Scientist: A binder for this Nudix hydrolase domain-containing protein from Verrucomicrobiota has to cover greasy strands while accommodating the arginines, serines and exposed loop backbone around them. Which side chains suit that mixture?

The target is: MALPSTSPPPNTPKRIRPVISCLLKHKDEILILKRSKLVGSFQGYWSCISGYMEKEEDPLETAYREVLEETRMPKEEISNHLLEGPFYSEAADVVFEAHWVLMETKIKRIVLDWEHEDCQWINSKKIPMEKVVPWLPTLIEYLLAKAEDI

The starting minibinder is: MSRLEEILDKFSDSTIEIAGFVFLAEFDLELAEKFFNDMVRNWRENPENSKEEKEAIEFMREYLEEARRRASQ

Co-folded model of the target and the binder:
Amino acid sequence: MALPSTSPPPNTPKRIRPVISCLLKHKDEILILKRSKLVGSFQGYWSCISGYMEKEEDPLETAYREVLEETRMPKEEISNHLLEGPFYSEAADVVFEAHWVLMETKIKRIVLDWEHEDCQWINSKKIPMEKVVPWLPTLIEYLLAKAEDI
Amino acid sequence: MSRLEEILDKFSDSTIEIAGFVFLAEFDLELAEKFFNDMVRNWRENPENSKEEKEAIEFMREYLEEARRRASQ
């Protein structure tokens, strides 16, 4: 599977938007979360933990913060991680800087915040293709493949 | 400021989904078009359609039209 460049496009005056996506894994299961009616877009779609990188954060710090905020899972329950990226893509005057994180968890207890209305631990080989955010299947396949190569 | 930047500034939780759509379109344009068509259908069937999501959908449609045009040359 080919991915976008790991370097920003050259000679771009465009605004770079760094974001993270984080996939939680417990044994052979991965966590997907259903976006609530309170979010601004893609309401009712299955996604994963995600968010913007804040000033002074690296991608792993962002991932831990978003995991705690969205699931209440504390850092101590994360036994291992894989950090991939950055991946760059360009649309109009914007350059997206995507960071993809896989985190292995010791437990499966999830307490959702307002951004999600449901969650599900699914078998990593049965990725849903209906009502999912567009990139979720690709992210899952990539990160699980990378984890197997270690 | 571009139309995409205005969307992203107003509706910050759309940034990640739009970024993911652009990434998907770069890997597999046919699959990106399938997801786009599903999103439009779902949006139209929702009686409380989000104006913010409509703007994102319009951007994605324009992006796919340009990408399809290049692929046919």
């Amino acid at each position: 599977m080919a991915l976008p460049s790991t370097s920003p496009p050259p000679n771009t005056p465009k605004r770079i938007r760094p974001v993270i996506s984080c996939l939680l894994k417990h044994k052979d299961e991965i966590l997907i979360l259903k976006r609530s009616k309170l979010v601004g877009s893609f309401q009712g779609y299955w996604s994963c933990i995600s968010g913007y990188m804040e000033k002074e954060e690296d991608p792993l710090e962002t991932a831990y913060r978003e995991v705690l905020e969205e699931t209440r899972m504390p850092k101590e329950e994360i036994s291992n991680h894989l950090l991939e990226g950055p991946f760059y893509s360009e649309a109009a005057d914007v350059v997206f800087e995507a960071h993809w994180v896989l985190m292995e968890t010791k437990i499966k207890r999830i307490v959702l915040d307002w951004e999600h209305e449901d969650c599900q631990w699914i078998n990593s080989k049965k990725i849903p293709m209906e009502k999912v955010v567009p990139w979720l299947p690709t992210l899952i396949e990539y990160l699980l493949a990378k984890a197997e190569d270690i | 400021m571009s139309r995409l930047e205005e969307i992203l500034d107003k509706f910050s939780d759309s940034t990640i989904e739009i970024a993911g759509f652009v990434f998907l379109a770069e890997f597999d344009l046919e699959l990106a078009e399938k997801f786009f068509n599903d999103m439009v259908r779902n949006w139209r069937e929702n009686p409380e359609n989000s104006k913010e999501e409509k703007e994102a959908i319009e951007f994605m449609r324009e992006y796919l039209e340009e990408a399809r045009r290049r692929a046919s040359q």

Colleague: All the structures and binding verdicts here come from computation, not experiment. The binder's first two helices lie across the target's strands, while its third and fourth reach neighbouring loops. Each candidate is compared with the parent, the best design so far.

Scientist: Take Asp13→Tyr/Tyr63→Arg. The binder's Asp13 hydrogen-bonds to the target's Gly40 backbone, and Tyr63 rests against target Ala91.

Colleague: By the model, this candidate is less likely to bind, and its placement is uncertain. Losing either the polar contact or the aromatic packing could be responsible; the substitutions aren't tested separately.

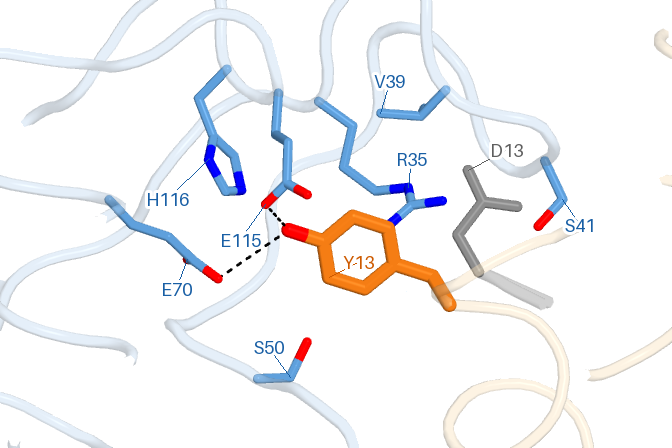
Asp13→Tyr near target Arg35, Ser41 and Glu115, with the old side chain gray, the new one orange and target residues blue. Here and below, any dashes link polar atoms that lie close in one sampled model; only those that persist from model to model count as bonds in the text.

Scientist: What about Phe27→Pro? That ring, in the second helix, touches the target's Ala2, Leu3, Pro4 and Thr138.

Colleague: The predicted chance of binding falls, and no reliable arrangement emerges. Proline removes the broad ring and a backbone hydrogen-bond donor, probably disturbing both packing and helix.

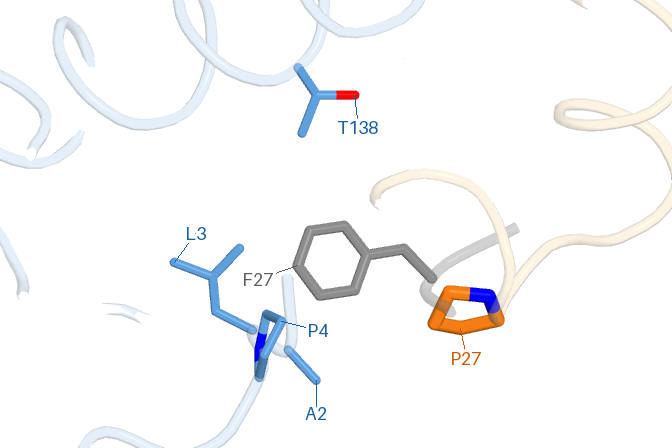
Phe27→Pro laid onto the parent's pose, beside target Ala2, Leu3, Pro4 and Thr138.

Scientist: And Asn42→Met, where the third helix hydrogen-bonds to the target's Tyr45?

Colleague: Binding becomes less likely in the model, which cannot place the binder with confidence. Methionine lacks asparagine's amide, so the missing hydrogen bond is a plausible cause.

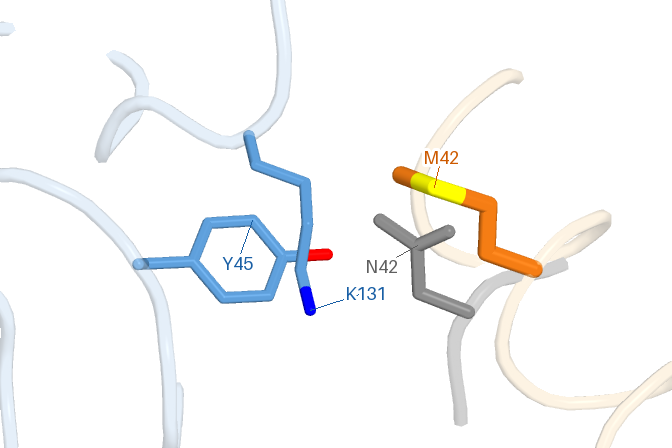
Asn42→Met with target Tyr45 and Lys131.

Scientist: Suppose the ring beside the target's N-terminus and Thr138 changes by Phe27→Tyr.

Colleague: That is about as likely to bind as the parent, by the model. Tyrosine keeps target Ala2, Leu3 and Thr138 and trades Pro4 for Met1. An aromatic ring seems to serve with or without a hydroxyl. Phenylalanine stays.

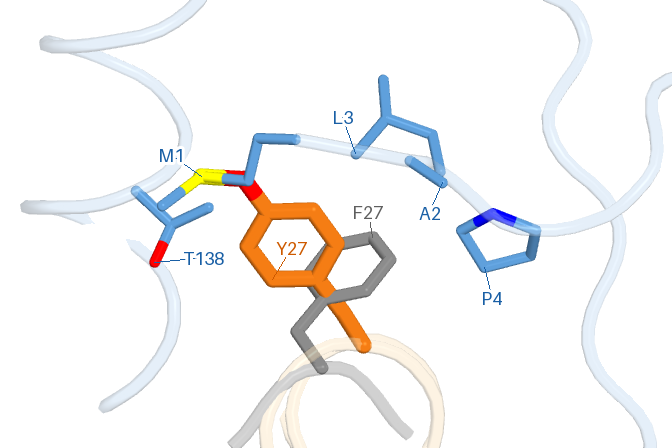
Phe27→Tyr among target Met1, Ala2, Leu3, Pro4 and Thr138.

Scientist: How about Leu24→Phe? This second-helix leucine leans on the target's Pro134.

Colleague: The predicted likelihood of binding hardly moves. Phenylalanine meets the same proline, while contacts elsewhere come and go. Either hydrophobic side chain apparently covers it, and leucine is retained.

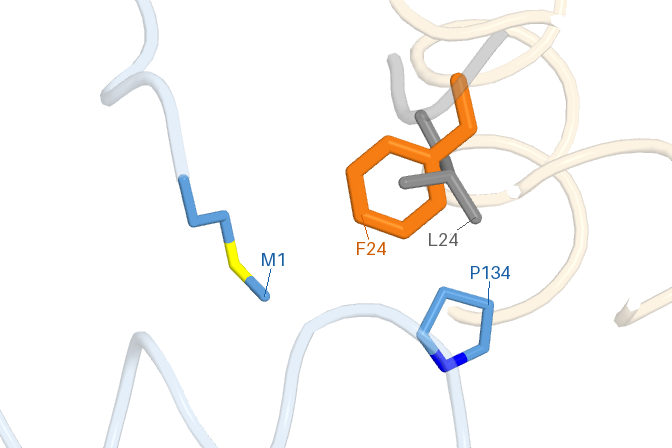
Leu24→Phe near target Met1 and Pro134, with the old binder laid onto the new pose.

Scientist: In the first helix, Leu8 sits against the target's Arg17, Val94 and Phe96. What does Leu8→Arg do?

Colleague: The model rates it less likely to bind and finds no dependable pose. Arginine probably suits this spot poorly, bringing charge onto a greasy patch beside another arginine.

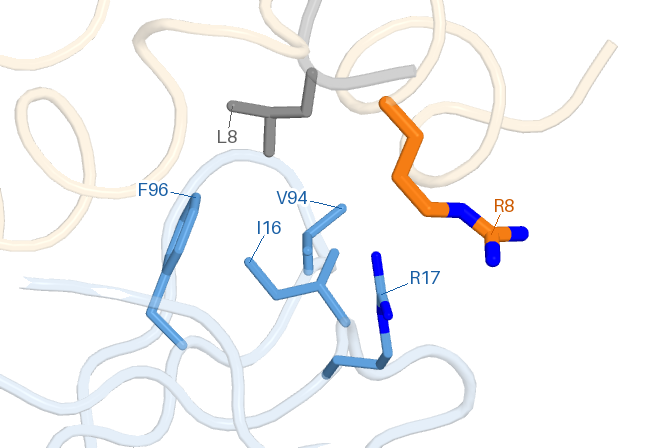
Leu8→Arg facing target Arg17, Val94 and Phe96.

Scientist: Consider Ile16→Pro/Glu17→His, early in the second helix. Ile16 touches the target's Val19, Ser50 and Gly51; Glu17 touches target Phe42 and forms a salt bridge with Arg35.

Colleague: This candidate is far more likely to bind, by the model, and becomes the parent. Proline keeps isoleucine's partners. Histidine hydrogen-bonds to target Arg35 and Ser47 and lies against Phe42 and Trp135. Its polar ring may suit that mixed pocket, and proline may fit snugly, but neither can be credited alone.

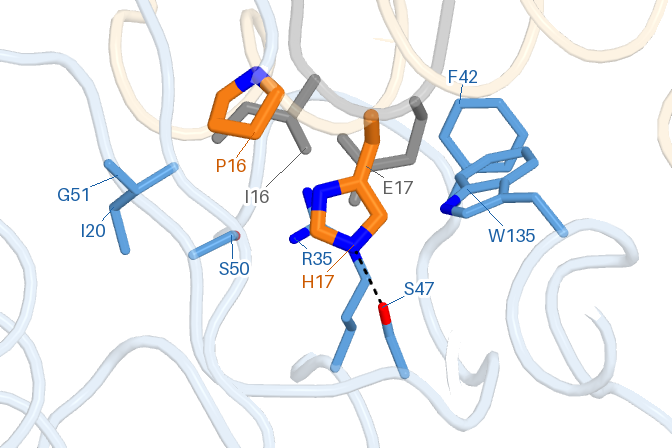
Ile16→Pro/Glu17→His among target Arg35, Phe42, Ser47, Ser50, Gly51 and Trp135.

Scientist: What of Glu5→Gly? In this parent, the first-helix glutamate pairs with the target's Arg15, touches Val94 and sits near the like-charged Asp93.

Colleague: Predicted binding is essentially unchanged. Glycine's backbone hydrogen-bonds to target Arg17, and the binder's Asp9 takes up a salt bridge with Arg15, perhaps compensating. The substitution isn't kept.

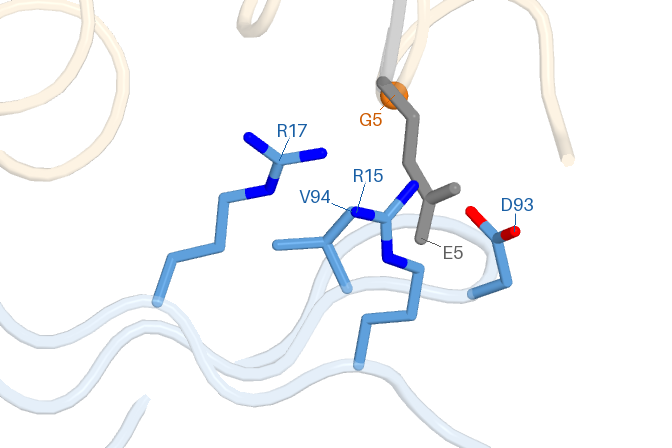
Glu5→Gly near target Arg15, Arg17, Asp93 and Val94.

Scientist: And Met1→Gln, at the binder's tip, which has no consistent contact with the target?

Colleague: The model finds binding more likely, so glutamine is carried forward. It makes no lasting contact either. The binder's His17 shifts from target Ser47 and Trp135 toward Ser50 and Val133, but the contacts don't explain the gain.

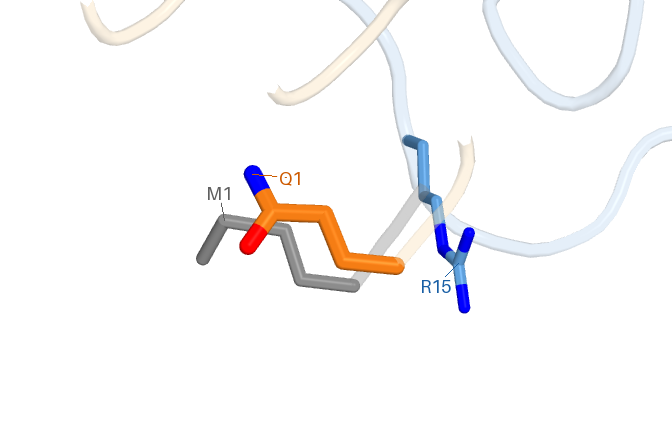
Met1→Gln with target Arg15.

Scientist: In the fourth helix, Ala56 just grazes the target's Ser41. How does Ala56→Ile fare?

Colleague: Its modelled chance of binding rises, making it the parent. Isoleucine brushes both Ser41 and Phe42 of the target. Extra hydrophobic reach toward that ring may help, though the contact is light.

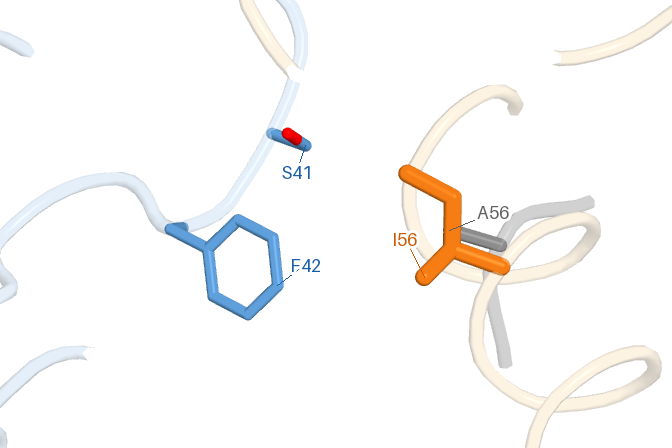
Ala56→Ile beside target Ser41 and Phe42.

Scientist: Then Ile56→Lys, replacing that light contact with target Ser41 and Phe42?

Colleague: Far less likely to bind, the model says. Lysine hydrogen-bonds to the target's Gly40 backbone and touches Ser41, but leaves Phe42, and the binder's Glu52 and Glu53 lose packing against that loop. A long, charged side chain may unsettle the fit despite its new bond.

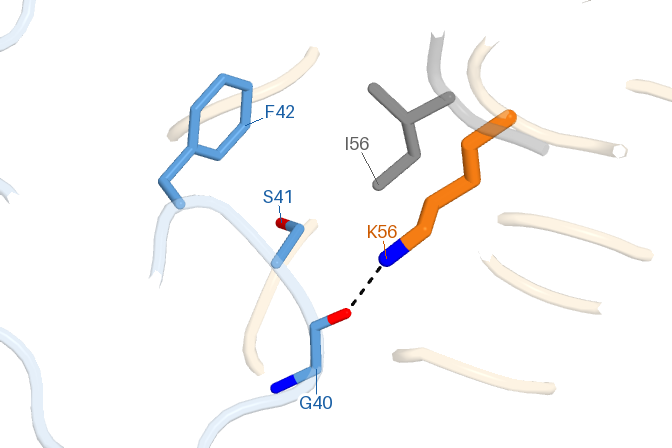
Ile56→Lys with target Gly40, Ser41 and Phe42.

Scientist: Further along that helix, Phe59 rests on the target's Ala91. What happens with Phe59→Asn?

Colleague: The candidate is predicted to be less likely to bind. Asparagine has no stable target partner, and the binder's Thr15 loses target Val19 and Phe96. The ring probably supplies nonpolar cover and may also brace the binder's helices.

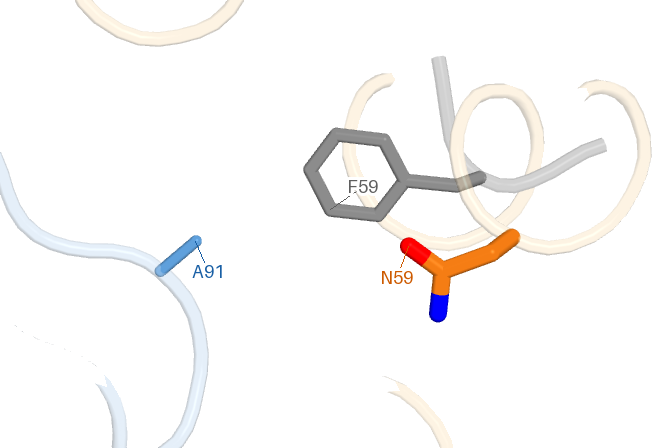
Phe59→Asn near target Ala91.

Scientist: Ser12 begins the second helix, against the target's Tyr52. What about Ser12→Lys?

Colleague: The model sees little difference in the chance of binding. Lysine only skims Tyr52, so its charge seems to find no use.

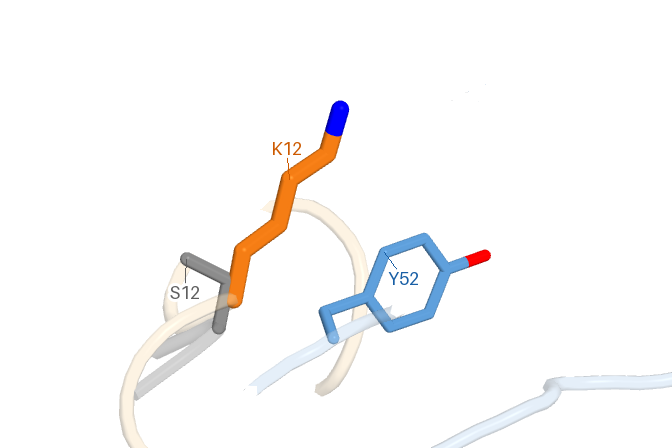
Ser12→Lys beside target Tyr52.

Scientist: And Ser12→Phe, at that same contact with target Tyr52?

Colleague: Again, binding is about equally likely in the prediction. Phenylalanine does settle against the tyrosine, but with such different side chains scoring alike, the position looks permissive. Serine remains.

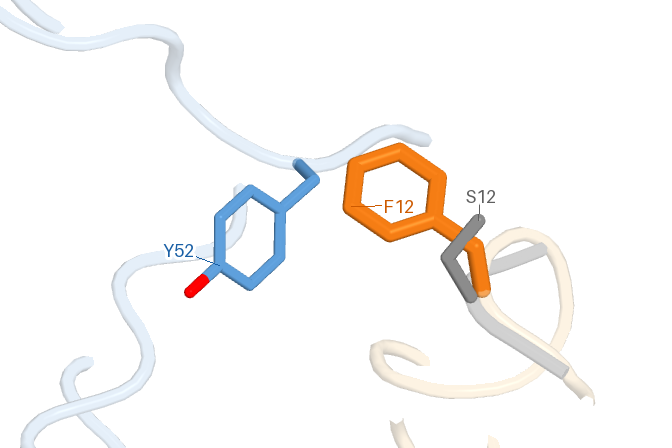
Ser12→Phe beside target Tyr52.

Scientist: Take Pro16→Phe, where the proline nestles against the target's Val19, Ser50 and Gly51.

Colleague: The modelled likelihood of binding drops sharply. Of those partners, phenylalanine retains only Ser50, and the binder's fourth helix loses contacts with target Gly40 and Ala91. Isoleucine and proline both fit here, which suggests the aromatic ring is too bulky.

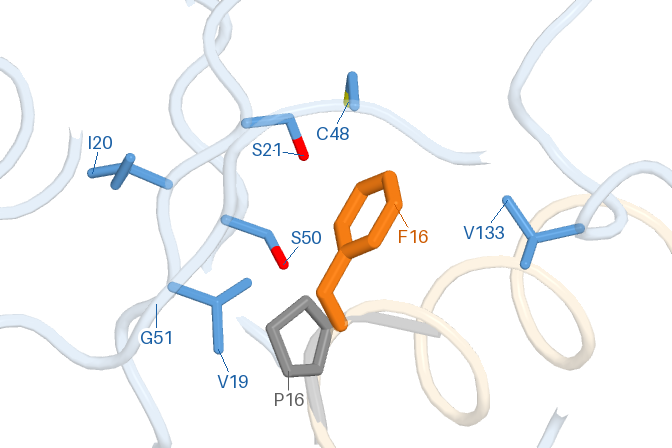
Pro16→Phe among target Val19, Ile20, Ser50, Gly51 and Val133.

Scientist: What about Glu53→Gln? This fourth-helix glutamate touches the target's Ser41 and hydrogen-bonds to the backbone of Phe42 and Gln43.

Colleague: It is more likely to bind, by the model, and takes over as parent. Glutamine keeps the Ser41 contact and Phe42 bond, loses the Gln43 bond, and adds a backbone-to-backbone bond with target Gly40. A neutral amide may be easier to tuck against this loop than a charge.

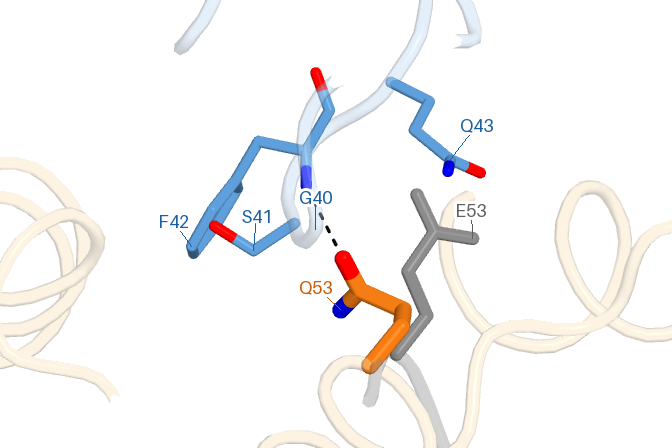
Glu53→Gln along target Gly40, Ser41, Phe42 and Gln43.

Scientist: And Met60→Ala? In this parent, that fourth-helix methionine has no persistent target contact.

Colleague: Binding is less likely according to the model, so methionine stays. Alanine makes no lasting contact either, while the binder's His17 loses its packing with target Arg35 and its bond to Ser47. Methionine may support the binder's own fold, though the contacts don't establish that.

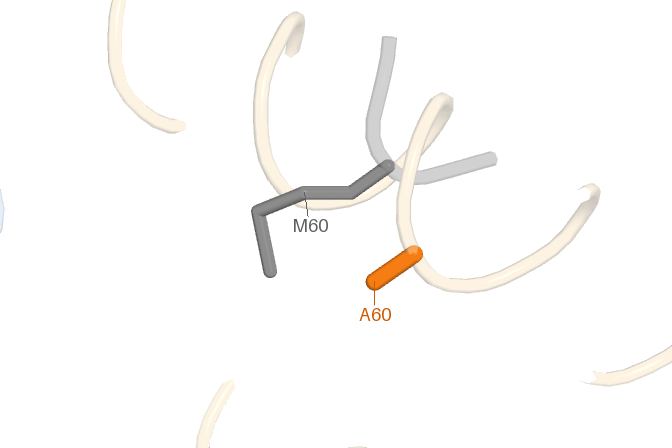
Met60→Ala, with no target residue close enough to be drawn.

Scientist: Which design comes out best overall?

Colleague: The one carrying Met1→Gln/Ile16→Pro/Glu17→His/Glu53→Gln/Ala56→Ile. By the model, it is far more likely to bind than the starting design, with a confidently predicted interface.

Its sequence is: QSRLEEILDKFSDSTPHIAGFVFLAEFDLELAEKFFNDMVRNWRENPENSKEQKEIIEFMREYLEEARRRASQ

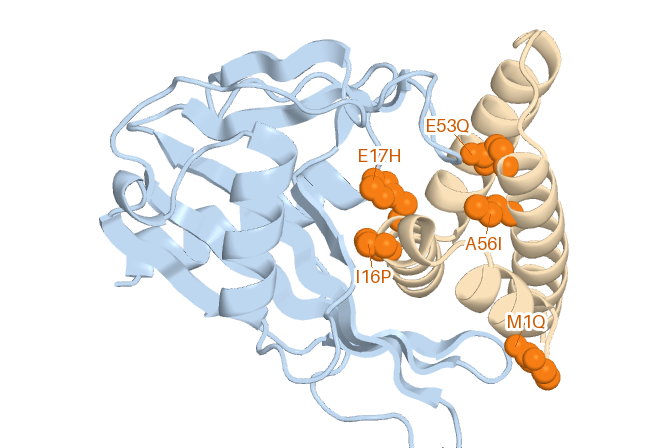
The final complex, with the target pale blue, the binder pale orange and side chains that differ from the start as orange spheres.

Scientist: So what does this target want from a binder?

Colleague: The predictions favor nonpolar cover on its strands: the binder's Leu8 over target Val94 and Phe96, and Phe59 at target Ala91. They favor a compact residue at binder position 16, against target Val19, Ser50 and Gly51, with proline there and histidine at 17 as the preferred pair.

Around the target's Gly40 to Tyr45 stretch, they favor the binder's neutral amides, Asn42 and Gln53, with hydrophobic Ile56 beside target Phe42. Binder position 27 takes phenylalanine or tyrosine, 24 takes leucine or phenylalanine, and 5 and 12 appear tolerant. Gln1 and Met60 are preferred without any direct contact to explain it.

On the binder, the predictions argue against positive charge at 8 or 56, a bulky ring at 16, proline at 27, methionine at 42, shrinking 59 or 60, and combining Tyr13 with Arg63.